The target is a DUF3006 domain-containing protein from Clostridia, possibly just one domain of it.

Target sequence: MKYIIDRLEEGLAICETELRKRISVPVSHLPKEVKEGDVLREEEGRFFLDSEETDKRRREMKKKLMDLFE

Starting minibinder: ELERAARVGLSPESIRKLADFLLETARSEEDRREVEAARSSGDKSRAAVRIFLLMKRINGLTDDEAFEVMGKAVASQ

Backbone model:
């Protein structure tokens, strides 16, 4: 299952699931270098950074933002 | 970096365009409320800082990427 980190607060990552449900995950249970907007993959209760999806999402968002202006 | 964002010089139109995109891509009501607060701010410098932070949080941009977007917005004003 994939999660997007929406916010990091006081040792917690507030994430949104693919089903738009929100969960809180202790940052200590996450890969060390996570940041807001990162995509996580959960497998058997463990969270991994999905770097490929994170990078893809980021590049698409930047392109759309740049395209707002001429 | 926050001071740099405050001085970038976004026009109200650029703030609106960025805020509209942030609203479309926000995943939670809390994020949408923060975007609306930035759009309705009477302080353009504070709005610019908020927009900078929200692009990183909601859209996943790095500092440099967020500044690239804002730089293009200013250049197009």

All structures and binding effects here come from computation, not measurement.

## Mutant 1: positions 28 and 31

The binder gets glutamate in place of Ser28, which only grazes the target, and asparagine in place of Asp31, which sits near the target's like-charged Asp6. This mutant is predicted to bind far more tightly and becomes the parent. Glu28 forms a salt bridge with target Arg7, and Asn31 hydrogen-bonds to the Asp6 backbone. Adding an attraction and removing a repulsion could both help.

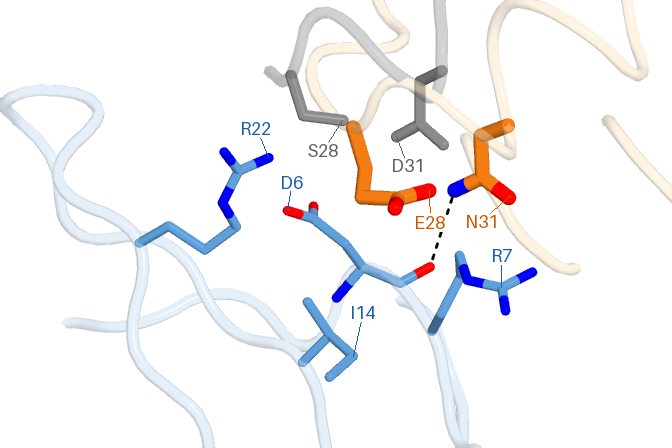
Glutamate at 28 and asparagine at 31 near target Asp6 and Arg7, with old side chains gray, new ones orange and target residues blue. Only one of the repeated predictions is pictured each time, with dashes for its possible hydrogen bonds; some don't hold up in repeat predictions, and the text doesn't count them.

## Mutant 2: positions 60, 68 and 72

Here the binder has alanine in place of Gly60, aspartate in place of Glu68 and glutamate in place of Lys72. Gly60 makes little contact, Glu68 pairs with target Lys62, and Lys72 hydrogen-bonds to the backbone of target Met66 and Phe69. Predicted binding is reduced. Asp68 keeps its salt bridge, but Glu72 cannot donate those hydrogen bonds, a plausible cost.

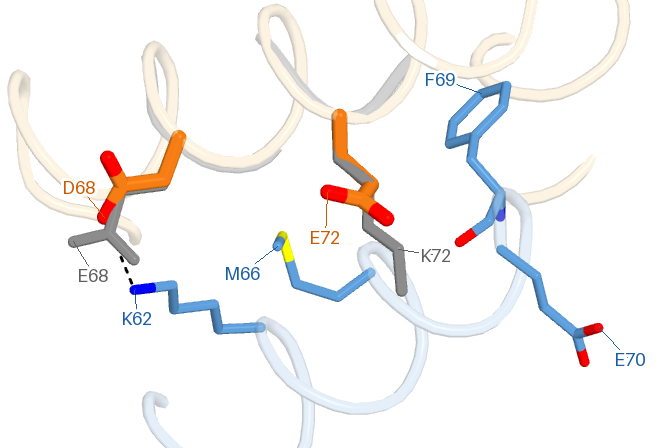
Glutamate at 72 and aspartate at 68, with target Lys62, Met66 and Phe69.

## Mutant 3: positions 30 and 55

Arginine goes in place of Glu30, which lies against target Arg7, and histidine in place of Met55, which touches target Leu65. The result is expected to be a much weaker binder. Arg30 reaches target Glu9 but brings positive charge beside Arg7. Binder Asn59 and Leu61 also lose hydrophobic contacts, so polar His55 may disturb the packing.

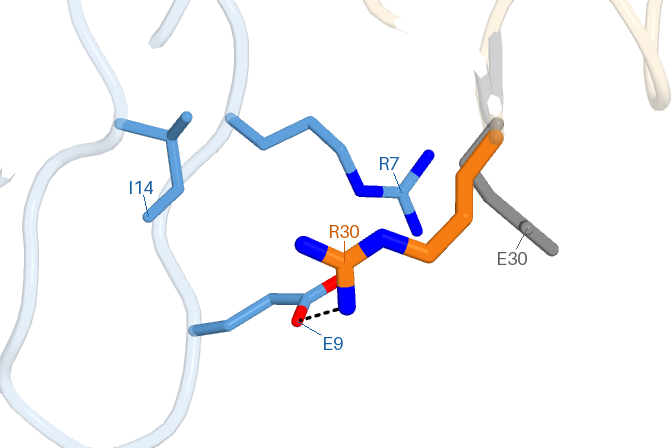
Arginine at 30, with target Arg7 and Glu9.

## Mutant 4: positions 27, 62 and 73

The mutations are leucine in place of Arg27, valine in place of Thr62 and lysine in place of Ala73. The old residues touch the target's Glu16, Arg58 (faintly) and Phe69, respectively. In the predictions, this mutant scores far below the parent. No reliable bound structure emerges, so contacts cannot explain why.

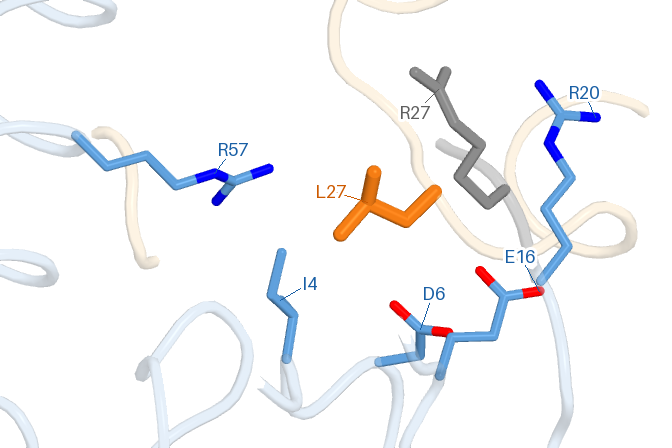
Leucine at 27, with target Asp6, Glu16 and Arg20.

## Mutant 5: positions 31, 46 and 65

This mutant carries serine in place of Asn31, glutamate in place of Arg46 and aspartate in place of Glu65. Asn31 bonds to the target's Asp6 backbone, Arg46 has no consistent contact, and Glu65 pairs with target Arg58. The set is expected to reduce affinity sharply. Asp65 bridges both Arg58 and Lys62 of the target, while Ser31 loses contact, which may be part of the cost.

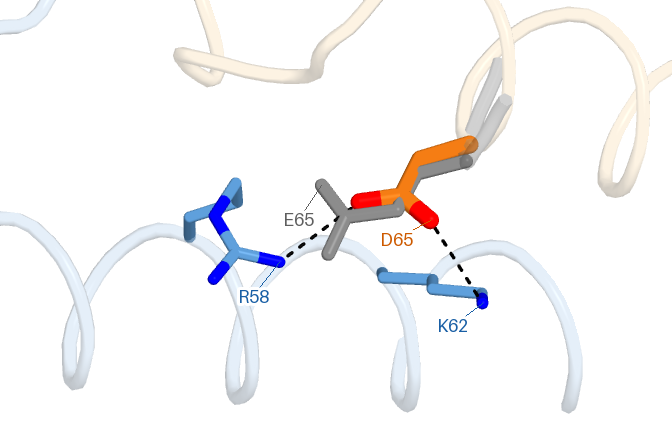
Aspartate at 65, with target Arg58 and Lys62.

## Mutant 6: positions 27, 57 and 60

The binder takes histidine in place of Arg27, glutamate in place of Arg57 and tyrosine in place of Gly60. The arginines contact target Glu16 and Glu36, respectively, and the glycine hardly anything. The mutant is predicted to bind more weakly. Tyr60 settles against Glu36, but the charge reversal at 57 removes a salt bridge to that residue, probably outweighing the gain.

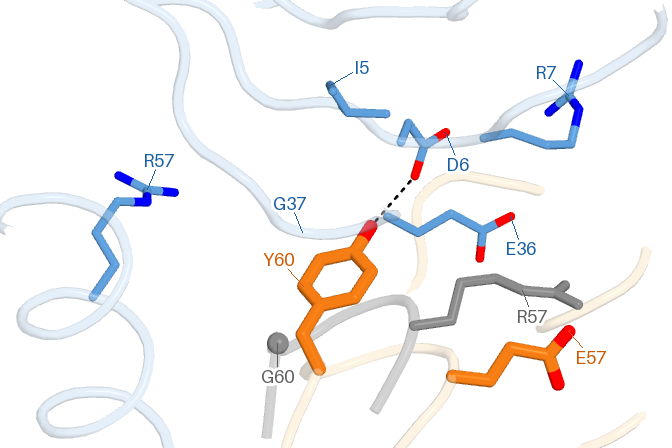
Tyrosine at 60 and glutamate at 57, with target Glu36 and Gly37.

## Mutant 7: positions 28 and 52

Serine returns in place of Glu28, the partner of target Arg7, alongside tyrosine in place of Phe52, which has no lasting target contact. Predicted binding is reduced. Ser28 hydrogen-bonds to target Asp6, but the salt bridge and Asn31's contacts disappear. Tyr52 stays off the interface, making position 28 the likelier cause.

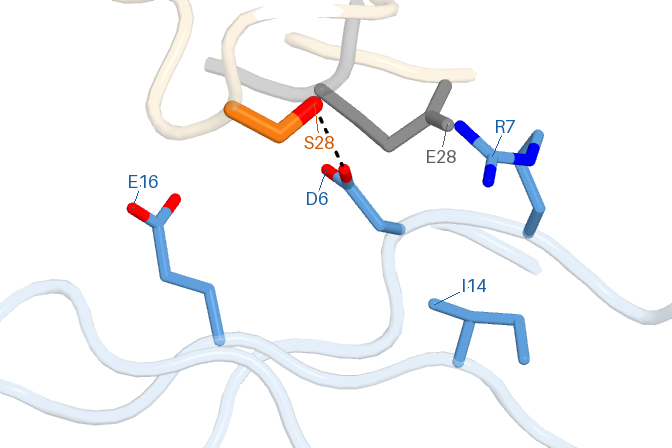
Serine at 28, with target Asp6 and Arg7.

## Mutant 8: positions 27, 58 and 76

Next come phenylalanine in place of Arg27, tryptophan in place of Ile58 and asparagine in place of Ser76. Arg27 touches target Glu16, Ile58's backbone bonds to target Arg57, and Ser76 skims target Phe69. A much weaker binder is expected. Asn76 gains a hydrogen bond to the Phe69 backbone while Lys72 loses one. Phe27 lies among the target's charged Glu16, Arg20 and Arg22, perhaps a poor setting for a nonpolar ring.

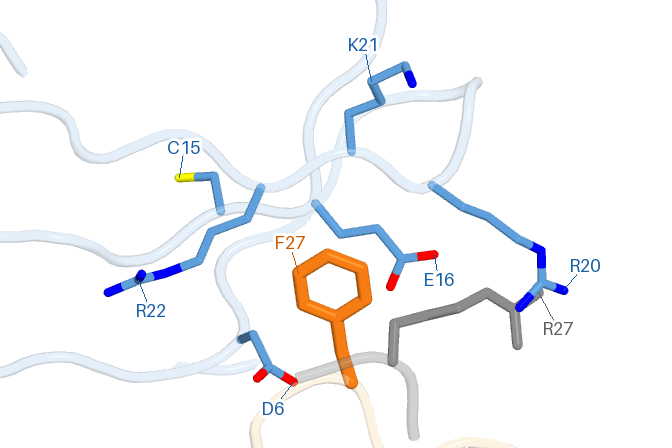
Phenylalanine at 27, with target Glu16, Arg20 and Arg22.

## Mutant 9: positions 17, 18 and 59

This one has leucine in place of Lys17, isoleucine in place of Leu18 and alanine in place of Asn59. The first two touch target Phe69, and Asn59 touches target Met61 and Leu65. The combination is expected to enhance affinity and becomes the new parent. Leu17 and Ile18 still meet Phe69, and Ala59 keeps Met61. Removing polar groups from a hydrophobic surface is the likely benefit, though no mutation is tested alone.

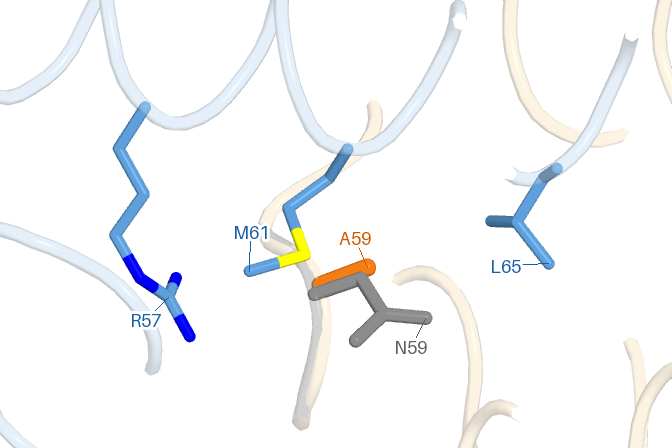
Alanine at 59, with target Met61 and Leu65.

## Mutant 10: positions 55, 57 and 59

The binder receives tryptophan in place of Met55, asparagine in place of Arg57 and tyrosine in place of Ala59. The old residues contact target Leu65, Glu36 and Met61, respectively. Predicted binding is greatly reduced. The model finds no dependable pose, so crowding by the two large rings is only a guess.

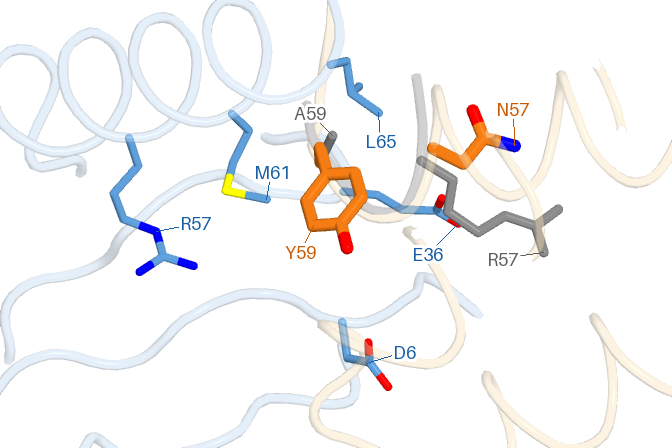
Tyrosine at 59 and asparagine at 57, with target Glu36, Met61 and Leu65.

## Mutant 11: positions 57 and 61

Tyrosine goes in place of Arg57, which pairs with target Glu36, and glutamine in place of Leu61, which rests on target Met61, Lys62 and Leu65. The mutant is predicted to bind far more weakly. Tyr57 scarcely reaches Glu36, and Gln61 trades its Met61 contact for a hydrogen bond to the target's Arg58 backbone. That bond probably cannot repay the lost salt bridge and packing.

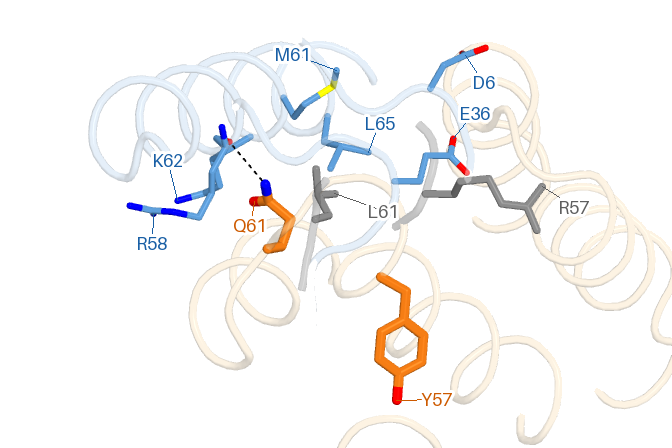
Glutamine at 61 and tyrosine at 57, with target Glu36, Arg58 and Met61.

## Mutant 12: positions 21, 28 and 68

Here we have valine in place of Phe21, proline in place of Glu28 and valine in place of Glu68. Phe21 covers target Met61, Lys64 and Leu65, while the glutamates pair with target Arg7 and Lys62. Its computed binding scores far below the parent's. Both salt bridges vanish and the smaller Val21 misses Met61, and any of these losses could contribute.

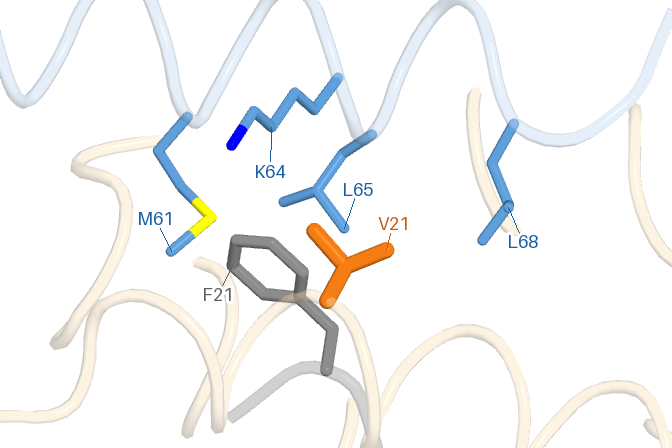
Valine at 21, with target Met61, Lys64, Leu65 and Leu68.

## Mutant 13: positions 28 and 68

Two acids become amides: asparagine in place of Glu28 and glutamine in place of Glu68, the partners of target Arg7 and Lys62. This is expected to reduce affinity greatly. Gln68 still hydrogen-bonds to Lys62, whereas Asn28 loses Arg7 entirely, which suggests the heavier cost is at 28.

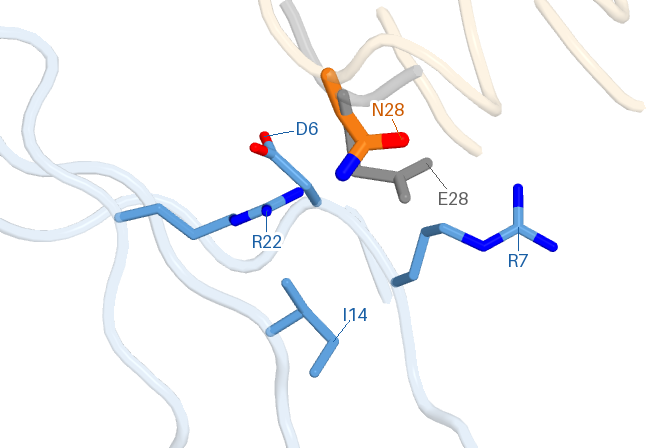
Asparagine at 28, with target Asp6 and Arg7.

## Mutant 14: positions 28 and 72

Serine in place of Glu28, Arg7's partner, now comes with arginine in place of Lys72, which bonds to the backbone of target Met66 and Phe69. The mutant is expected to be a far weaker binder. Ser28 again lacks the salt bridge, and Arg72 keeps only the Met66 hydrogen bond. The drop exceeds mutant 7's, hinting that lysine fits better, although the parents differ.

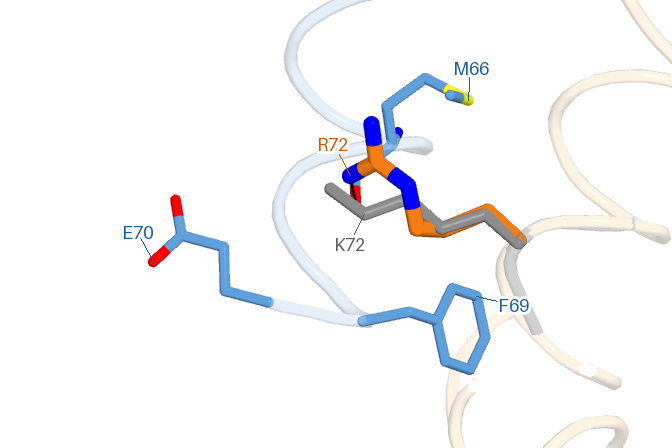
Arginine at 72, with target Met66 and Phe69.

## Mutant 15: positions 28 and 61

The binder gets tyrosine in place of Glu28, which contacts target Asp6 and Arg7, and methionine in place of Leu61, which contacts target Met61, Lys62 and Leu65. It is predicted to bind more weakly. Tyr28 spreads onto target Ile14 and Arg22 but forms no salt bridge, and the new methionine misses target Met61. Broader contact apparently does not make up for these losses.

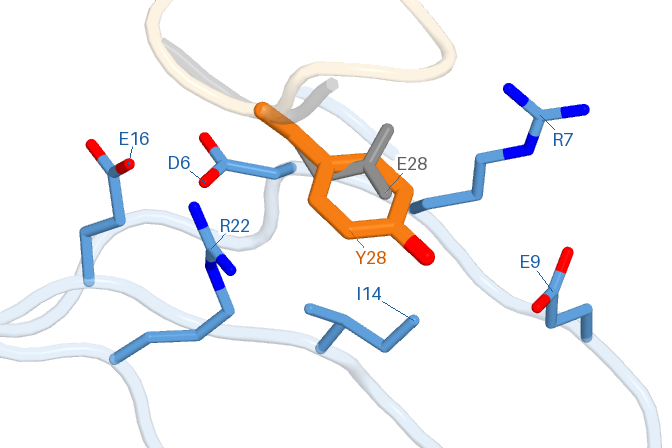
Tyrosine at 28, with target Asp6, Arg7, Ile14 and Arg22.

## Mutant 16: positions 17, 61 and 73

This mutant has phenylalanine in place of Leu17, isoleucine in place of Leu61 and leucine in place of Ala73. Leu17 and Ala73 touch target Phe69, and Leu61 touches target Met61, Lys62 and Leu65. Predicted binding is sharply reduced. Ile61 loses Leu65, and binder positions 14, 17 and 18 all lose Phe69, possibly because the bulkier residues crowd it.

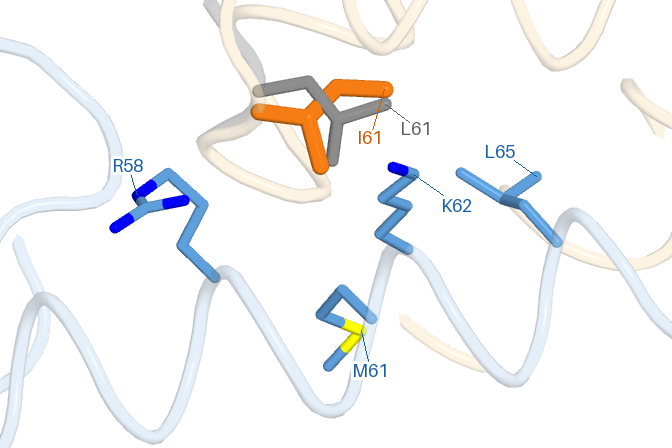
Isoleucine at 61, with target Arg58, Met61, Lys62 and Leu65.

## Mutant 17: positions 68 and 69

Glutamine goes in place of Glu68, which pairs with target Lys62, and isoleucine in place of Val69, which touches target Leu65 and Met66. Predicted binding is essentially unchanged, and the parent stays. Gln68 hydrogen-bonds to Lys62, and Ile69 keeps both contacts, although binder Leu61 loses some packing. Unless Ile69 compensates, the charge at 68 seems dispensable, pointing to Asn28 as the main cost in mutant 13.

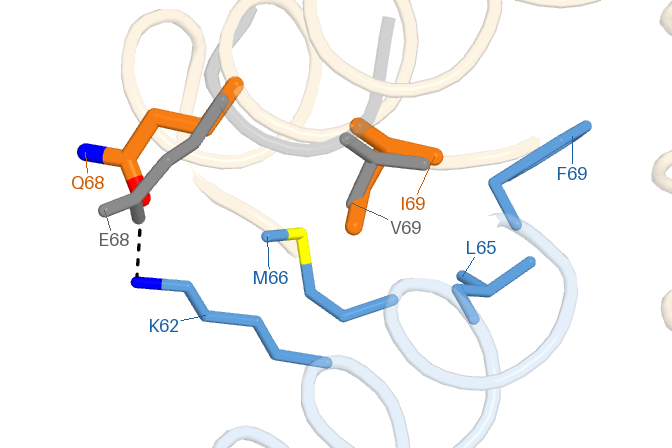
Isoleucine at 69 and glutamine at 68, with target Lys62, Leu65 and Met66.

## What the target wants

The best design is mutant 9, which carries Leu17, Ile18, Glu28, Asn31 and Ala59 and is predicted to bind far more tightly than the start.

Final sequence: ELERAARVGLSPESIRLIADFLLETAREEENRREVEAARSSGDKSRAAVRIFLLMKRIAGLTDDEAFEVMGKAVASQ

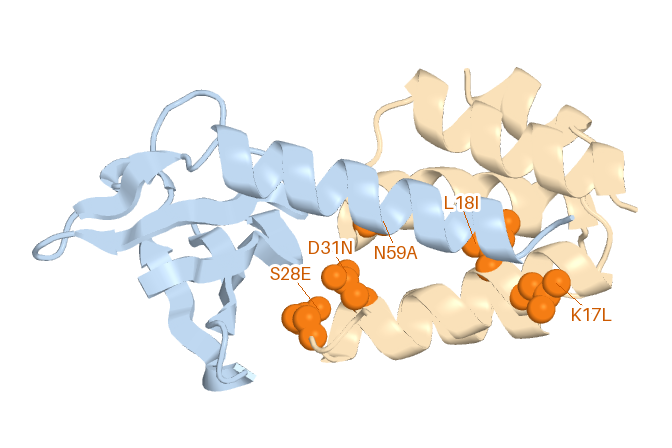
The final complex, with the target pale blue, the binder pale orange and side chains that differ from the start as orange spheres.

On the target's helical surface around Met61, Leu65, Met66 and Phe69, the predictions favor snug nonpolar side chains: Leu17, Ile18, Phe21, Met55, Leu61, valine or isoleucine at 69, and small alanines at 59 and 73.

Among polar contacts, they most consistently favor Glu28 facing target Arg7, with neutral Asn31 beside target Asp6. They also favor binder Arg57 against target Glu36, and Lys72 bonding to the backbone of target Met66 and Phe69. Position 68 appears to accept glutamate or glutamine.

Most of the evidence comes from combined mutations, but the predictions argue against losing the acid at 28, replacing Arg27, adding positive charge beside target Arg7, and putting polar groups or large new rings into the hydrophobic patch.